Designing a minibinder against ParE

The target was the plasmid stabilization system protein ParE from Bacteroidota, possibly a single domain of it. Its site combined an N-terminal strand, offering both backbone groups and nonpolar side chains, with a neighboring helical surface where hydrophobic residues lay among charged ones.

Target sequence: MVIVWNEIAKNELKSAYEYILKDSHQNAIKVRQEIIDAILSLTDQPDKHRADKYKTNNDGTWRAFEIHRYRVSYRVKNNQIRIIRLRHTRRSPQLY

Starting 88-residue minibinder: EKFVEKATEEISQYVPDEDKEEVAKLIEAAVDSVEGVEELMKYIKNLNLSDESRQIIFSILYRYFSKLLDPKDRLKLVYFMIQLFFDQ

Co-folded model of the target and the binder:
């Protein structure tokens, strides 16, 4: 099982990193590392996290987890984990 | 060590034929040290690969090497991935 990223998810992680940098360089580095580590670890247990409640018409393949106040949404299909989006939990949820 | 053979086989699908032997050698060296992991990552970055192929290779390497590395070195693997892939 492999991990690929939507461009929007990569850009959202970069934006999250840059936002935290304004407050603390050390915390920005740590948070980004830990988010990526959690994402890359999904290949061990793709089904570890619950179905994403913000995904409309979810067939059970769309999942999400929260780490460091960010919600990471991903899909498990065809031996591939696709990282869909990353959003700060204080933002209004958007259905997708 | 059996993981090294499996990792090499899985990754070789995404590596140009001319680079497969060097990638295999770098994977073997990466088992021995974090410096070996860094050299492997630098070599892969300089290959003429699509961004998606690079992402796939890194996810495979993480899956195999994260189990061999202690937690400190596993986070270092993620750090190298970030430097070579996300901070471009």
């Amino acid at each position: 099982m492999v991990i690929v990223w939507n461009e929007i998810a990569k850009n959202e992680l970069k934006s999250a990193y840059e936002y935290i940098l304004k407050d603390s360089h050390q915390n920005a580095i740590k948070v980004r590392q830990e988010i990526i580590d959690a994402i890359l670890s999904l290949t061990d247990q793709p089904d570890k996290h619950r179905a994403d409640k913000y995904k409309t018409n979810n067939d059970g393949t769309w999942r999400a987890f929260e780490i460091h106040r960010y919600r990471v949404s991903y899909r498990v299909k065809n031996n591939q984990i696709r990282i869909i989006r990353l959003r700060h939990t204080r933002r209004s949820p958007q259905l997708y | 060590e059996k993981f090294v053979e499996k990792a090499t086989e899985e990754i070789s699908q995404y590596v140009p034929d001319e680079d497969k032997e060097e990638v295999a050698k770098l994977i073997e060296a990466a088992v021995d040290s974090v410096e070996g992991v860094e050299e492997l990552m630098k070599y892969i970055k300089n290959l003429n690969l699509s961004d998606e192929s690079r992402q796939i290779i890194f996810s495979i390497l993480y899956r195999y090497f994260s189990k061999l590395l202690d937690p400190k070195d596993r986070l270092k693997l993620v750090y190298f991935m970030i430097q070579l892939f996300f901070d471009q």

Nothing was measured in the lab; every structure and outcome here was computed.

The binder began with helices 4 and 5 against the target. On helix 4, Q55, S59 and R63 hydrogen-bonded to the backbone of target W5, I3 and M1, respectively, while I56 and I60 covered target V2. On helix 5, V78, M81, I82 and F86 lay over the patch around target I36 and L40. Each variant was made from the best design so far, called the reference, and compared with it. All replacements were in the binder.

The first variant, I56V/Y62F/R63I, gave a large predicted loss. In the reference, I56 had covered target V2 and V4, Y62 had hydrogen-bonded to target D37 and S41, and R63 had reached the backbone of target M1. The variant could not be placed reliably on the target. Removing the tyrosine hydroxyl and the arginine's donor groups may have contributed, as may the shorter side chain at 56.

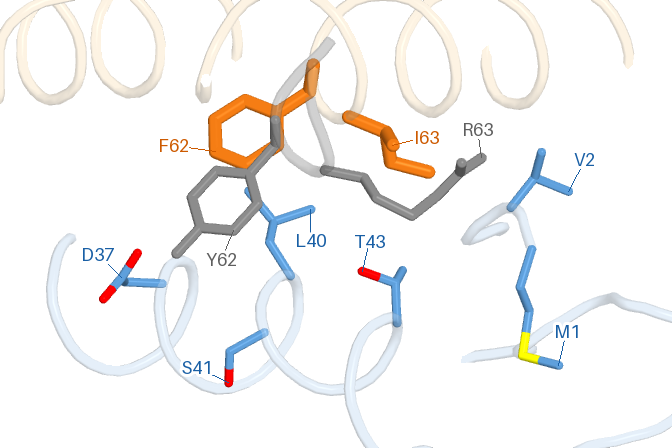
Y62F and R63I near target M1, D37 and S41, with old side chains in gray, new ones in orange and target residues in blue. These views use one predicted model apiece and draw its polar contacts as dashes; the text counts only contacts that most of the models share.

With Q55R/R74F/F85M/F86R, predicted affinity was far lower, and no dependable binding mode emerged. The replacements removed the glutamine bonded to target W5, the arginine paired with target D37, and two aromatic rings beside target K10. Putting a charge where F86 had also met target W5 and I36 was plausibly costly, though the effects could not be separated.

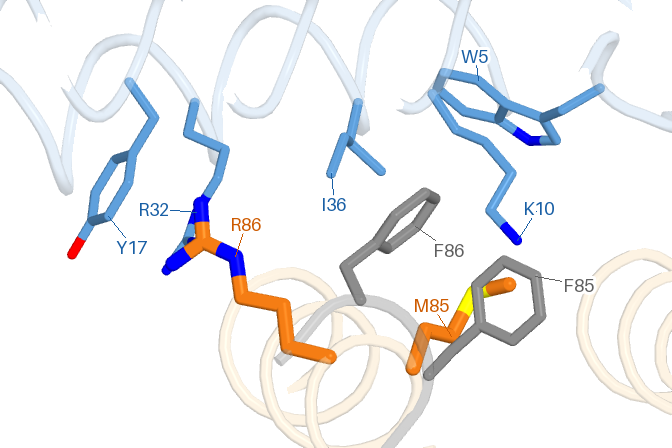
F86R and F85M near target W5, K10 and I36, with the variant laid onto the earlier design's pose.

E35K/S66K/L75M produced a predicted gain and became the reference. S66, on helix 4, had lacked a steady partner, whereas the longer, positive lysine formed a salt bridge with target D44. M75 rested against target Q33, without the leucine's contact with target D37, and position 35 stayed out of the interface. Binder E52 also gained a salt bridge with target R82. The new charge pairs offered a reasonable explanation, but no replacement was tested alone.

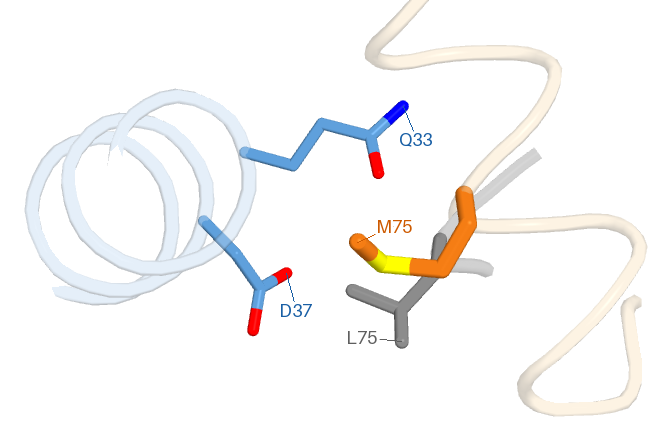
L75M beside target Q33 and D37.

Q55M/R63L/R74K led to a large predicted loss. M55 still touched target W5 but had no amide to bond with its backbone. L63 only grazed target L40 and T43 instead of bonding to target M1, and K74 found no steady partner. Binder S59 lost its bond to target I3 too, suggesting that helix 4 had loosened along the whole strand.

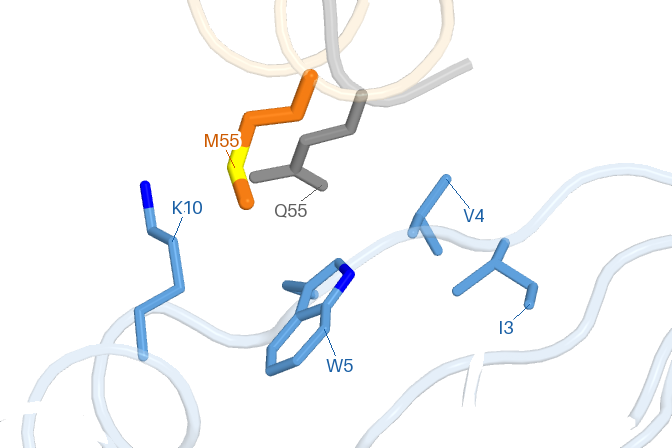
Q55M beside target V4 and W5.

Predicted affinity was far lower for Q55L/I56K/R63D/M75N, which had no trustworthy modelled position. The side chains bonding to the backbone of target W5 and M1 were both gone, as was the methionine against target Q33. A lysine in place of I56 also seemed a poor match for the nonpolar target V2 and V4.

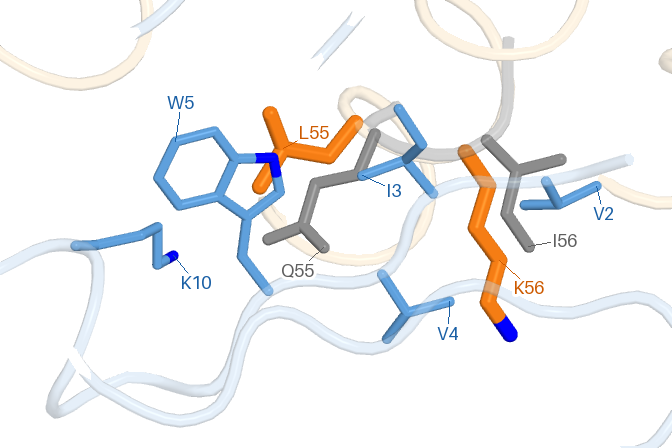
Q55L and I56K near target V2, V4 and W5.

Q55V/Y62K/I82L brought a large predicted loss, with the binder sitting differently on the target. V55 lay against target I36 rather than V4 and W5. K62 paired with target D37, where the tyrosine had also covered target L40, and L82 lacked the isoleucine's contacts with target R32 and I36. The new salt bridge apparently did not compensate for leaving the original arrangement.

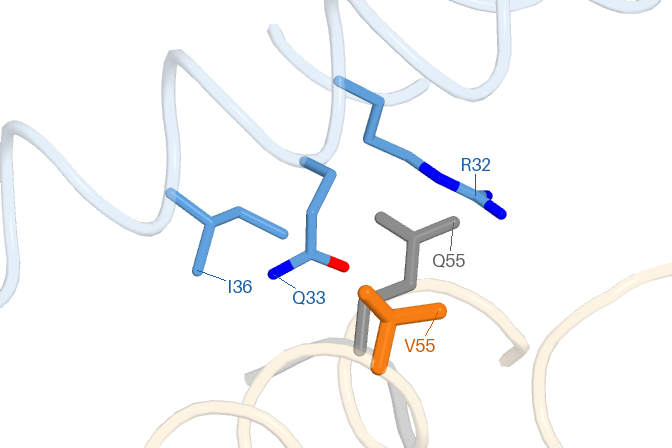
Q55V near target R32, Q33 and I36, with the old binder laid onto the new pose.

For S59I/K66A/V78I/F86V, the result was a large predicted loss. Isoleucine could not reproduce the serine's hydrogen bond to target I3, nor alanine the salt bridge to target D44. V78 had touched target Q33 and I36, and F86 in this reference had reached target L13 and K14, a long way for valine. With the complex too uncertain to interpret, these remained only possible causes.

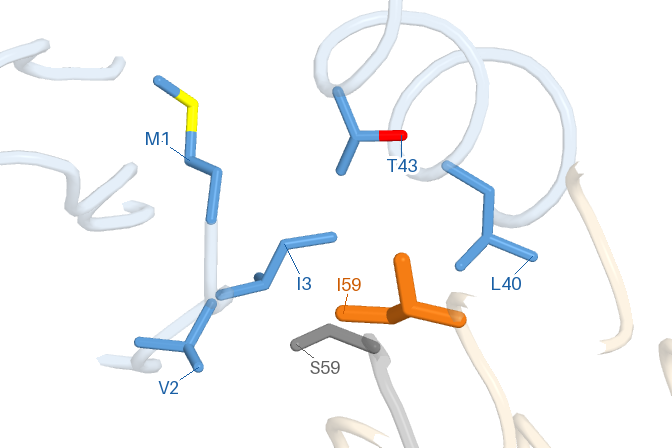
S59I near target V2, I3 and L40.

S59L/K66L/I82D left predicted affinity far lower and the binding mode unresolved. The lysine paired with target D44 was again removed, and leucine added bulk beside target V2 and I3. Aspartate at 82 might have suited target R32, but it was unlikely to replace the isoleucine's packing against target I36.

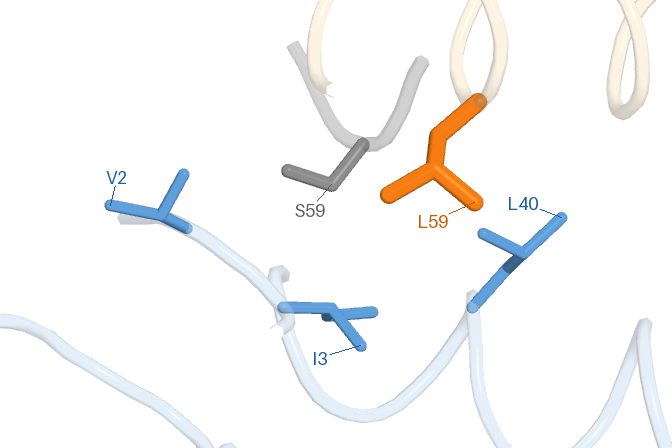
S59L beside target V2, I3 and L40.

D73G alone left predicted affinity about the same, and the reference was kept. Neither residue at this helix 5 position made steady contact with the target. The salt bridge from binder D51 to target K10 disappeared, which suggested that it contributed little.

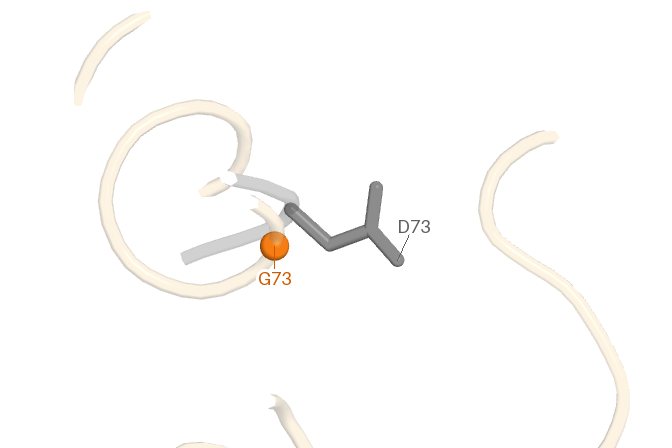
D73G, with no target residue close enough to be drawn.

Q55V alone caused a large predicted loss, with no reliable placement of the binder. Glutamine had lain against target V4 and W5 while hydrogen-bonding to the W5 backbone. Valine is shorter, has no polar group and is less comfortable in a helix. This isolated the importance of Q55 and offered a possible common cause for the earlier losses involving arginine, methionine or leucine there: none has the amide that suited the strand edge.

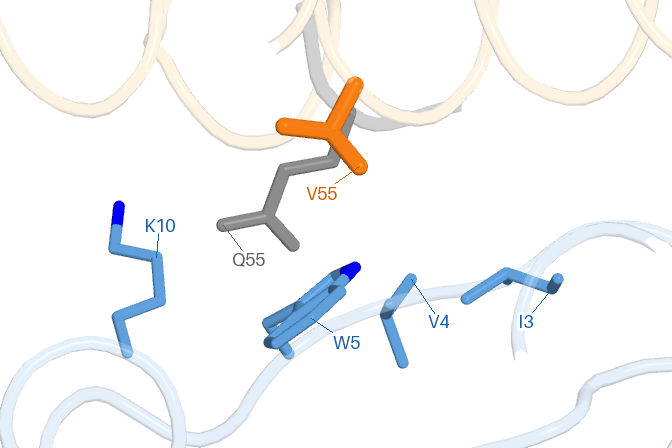
Q55V beside target I3, V4 and W5.

D32G/P71D/F85L yielded a predicted gain and was carried forward. Positions 32, in a loop, and 71, in helix 5, had no steady target contact before or after. F85 had covered target W5 and K10, whereas leucine only brushed K10. Binder M75 gained a backbone hydrogen bond with target Q33, and binder Y62 lost its bond to target S41. These contacts did not clearly explain the gain.

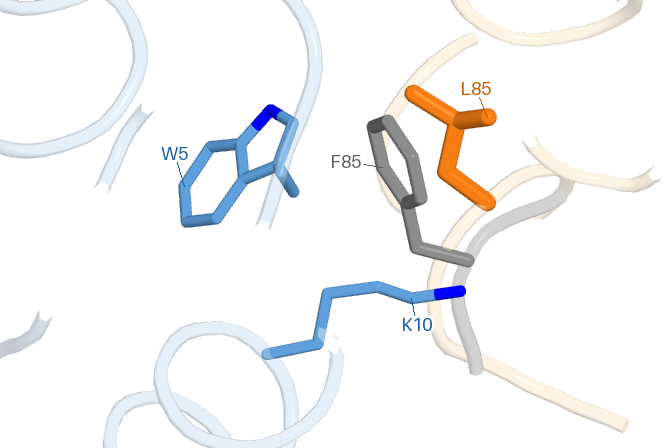
F85L beside target W5 and K10.

With I56V/Y62I/R63L, predicted affinity was lower. The smaller V56 kept target V2 but lost V4, I62 still covered target L40, and L63 exchanged the bond to target M1 for packing against target T43. Binder Y79 picked up target I36 and D37, but salt bridges to target K10, D37 and D44 disappeared. The added packing seemingly fell short of replacing the lost contacts.

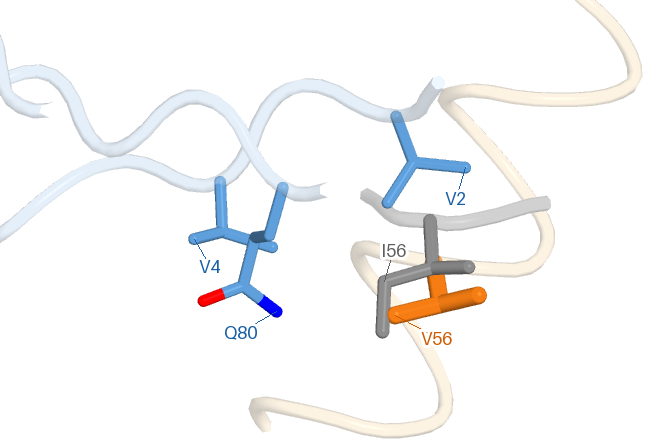
I56V near target V2, V4 and Q80.

S59V by itself gave a predicted gain and became the reference. Valine kept the contacts with target V2 and I3 while giving up the serine's hydrogen bond to the I3 backbone. Binder R63, V78 and M81 gained packing against target T43, D37 and I36, respectively. Binder D51 and E52 lost their salt bridges, although D51 also moved clear of the like-charged target E7. A compact nonpolar side chain probably suited these hydrophobic surroundings well enough to outweigh the bond. The bulkier isoleucine and leucine had appeared only alongside other replacements, so a size limit remained a guess.

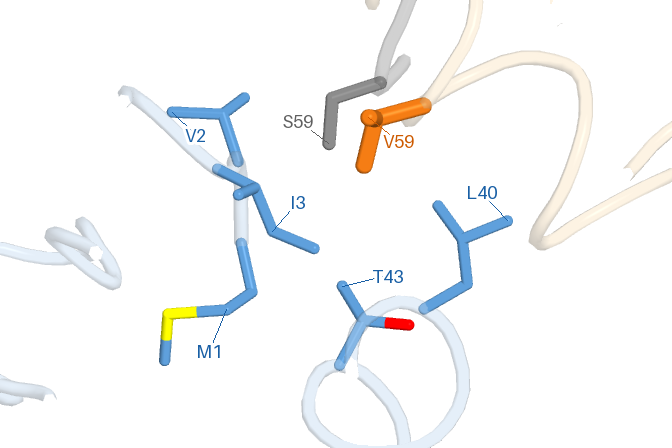
S59V among target V2, I3, L40 and T43.

E28L/L61I/D73G resulted in a large predicted loss. None of these positions touched the target steadily in either design, and new packing of binder F58 and R63 against target L40 and M1 did not explain the result. Since D73G had been neutral earlier, an effect of E28L or L61I on the binder's own fold was one possibility.

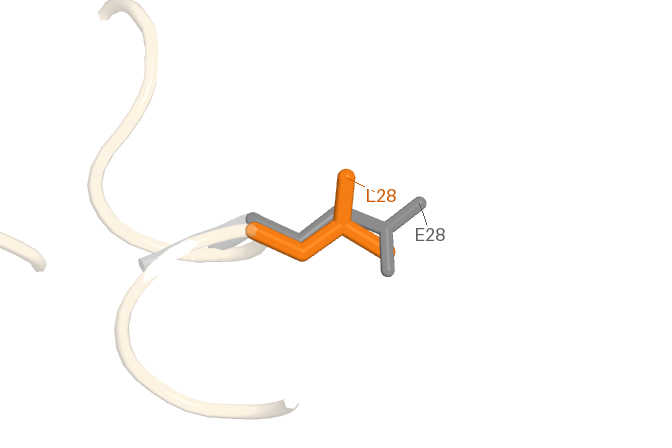
E28L, with no target residue near enough to show.

Predicted affinity was higher with K6D/E22K/Y79Q/F80I, which became the reference. Position 79 skimmed target Q33 as either tyrosine or glutamine, and the others had no steady target contact. Binder D51 and E52 regained their salt bridges with target K10 and R82, bringing D51 back near target E7, while some helix 5 packing against target I36 and W5 was lost. Such mixed changes left the cause unclear, and the benefit may have been indirect.

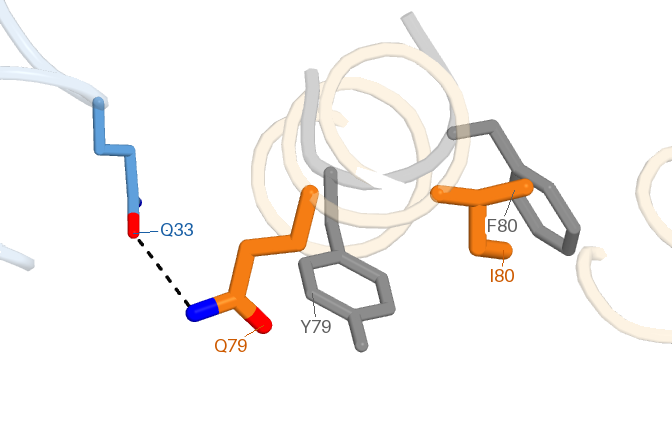
Y79Q and F80I near target Q33.

V31I/M41V/V59S showed a large predicted loss. V59 had by now reached target W5 as well as V2 and I3; serine restored the bond to the I3 backbone but lost W5. Binder F86 also lost target W5 and I36, although binder L85 and V78 picked them up. Positions 31 and 41 lay outside the interface, but could have altered how the binder's helices packed together.

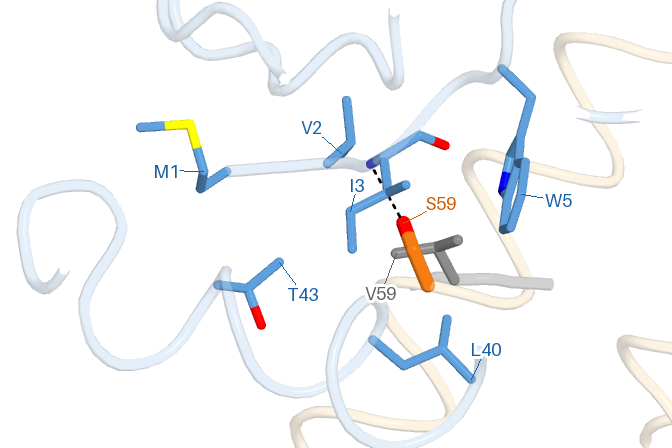
V59S beside target V2, I3 and W5.

V37L/V59S/K76E left predicted affinity essentially unchanged and was not adopted. S59 made the same exchange of target W5 packing for the I3 bond, and binder positions 37 and 76 had no steady target partner. Binder Y62 gained hydrogen bonds to target D37 and S41, perhaps offsetting packing lost at target L40 and T43. Serine was thus tolerable in this setting, so the preceding loss could not be assigned to V59S alone.

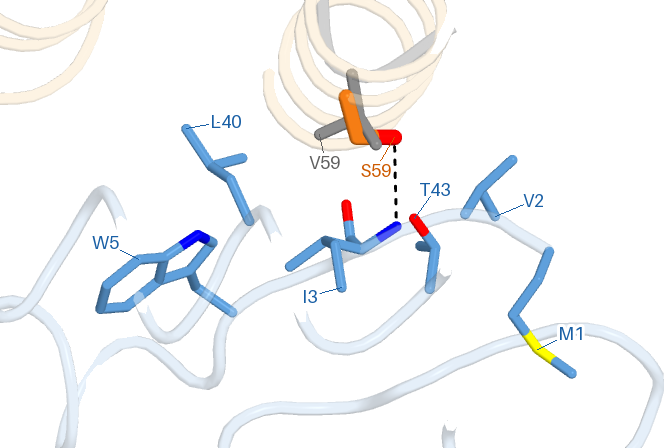
V59S near target V2, I3, W5 and L40.

Y64H made no appreciable predicted difference, and the reference stood. Although it neighbored R63 on helix 4, position 64 did not engage the target steadily with either ring, consistent with its tolerance of this change.

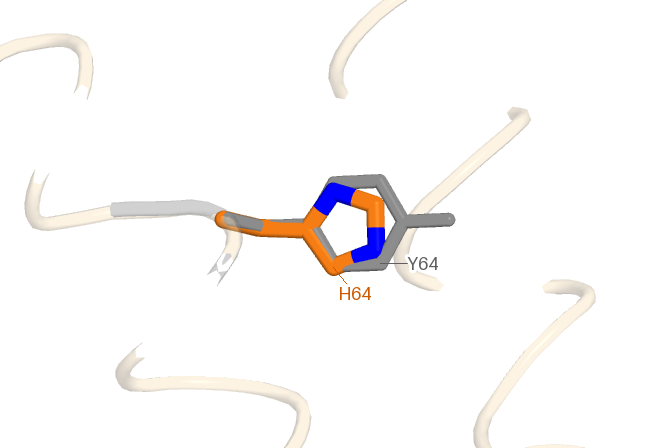
Y64H, with no target residue within drawing distance.

The best design was therefore the one reached with K6D/E22K/Y79Q/F80I, which also carried E35K/S66K/L75M, D32G/P71D/F85L and S59V. Its predicted affinity was far higher than that of the start, and its interface was modelled with confidence.

Final sequence: EKFVEDATEEISQYVPDEDKEKVAKLIEAAVGSVKGVEELMKYIKNLNLSDESRQIIFVILYRYFKKLLDDKDRMKLVQIMIQLLFDQ

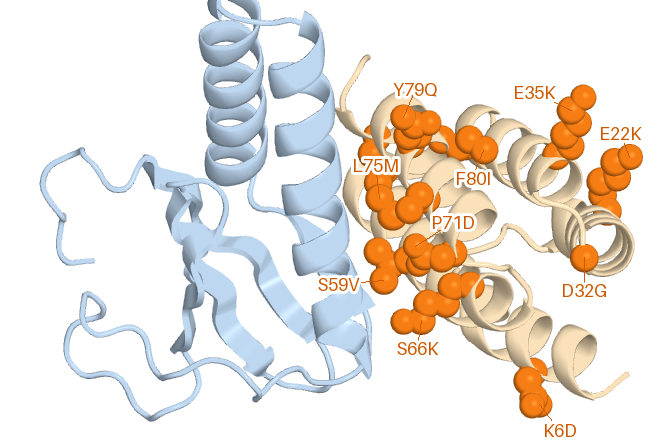
The whole final complex, with the target in pale blue, the binder in pale orange and side chains that differ from the start as orange spheres.

Overall, the predictions favored a helix matching both the backbone and the side chains of the target's N-terminal strand. The clearest evidence was for glutamine at binder position 55, bonding to the backbone of target W5, and valine at 59, against target V2, I3 and W5, though serine could serve there in some settings. Binder I56 and I60 supplied nonpolar cover for the strand, and R63 bonded to target M1. Every variant replacing I56 or R63 gave a predicted loss, always in combination with other changes.

On the target's helices, the favored design placed binder Y62, V78 and M81 over target L40, and I82 and F86 over target I36, with F86 also reaching target W5 and L13. Around this hydrophobic center, binder K66 and R74 met target D44 and D37, while binder D51, E52 and D87 met target K10, R82 and R32, although some salt bridges could be lost without a predicted penalty. The predictions argued against replacing Q55 and, less directly, against removing R63 or putting charges at binder positions 56, 82 and 86. They also cautioned against treating positions outside the interface as free to change, since replacements there accompanied both predicted gains and large predicted losses.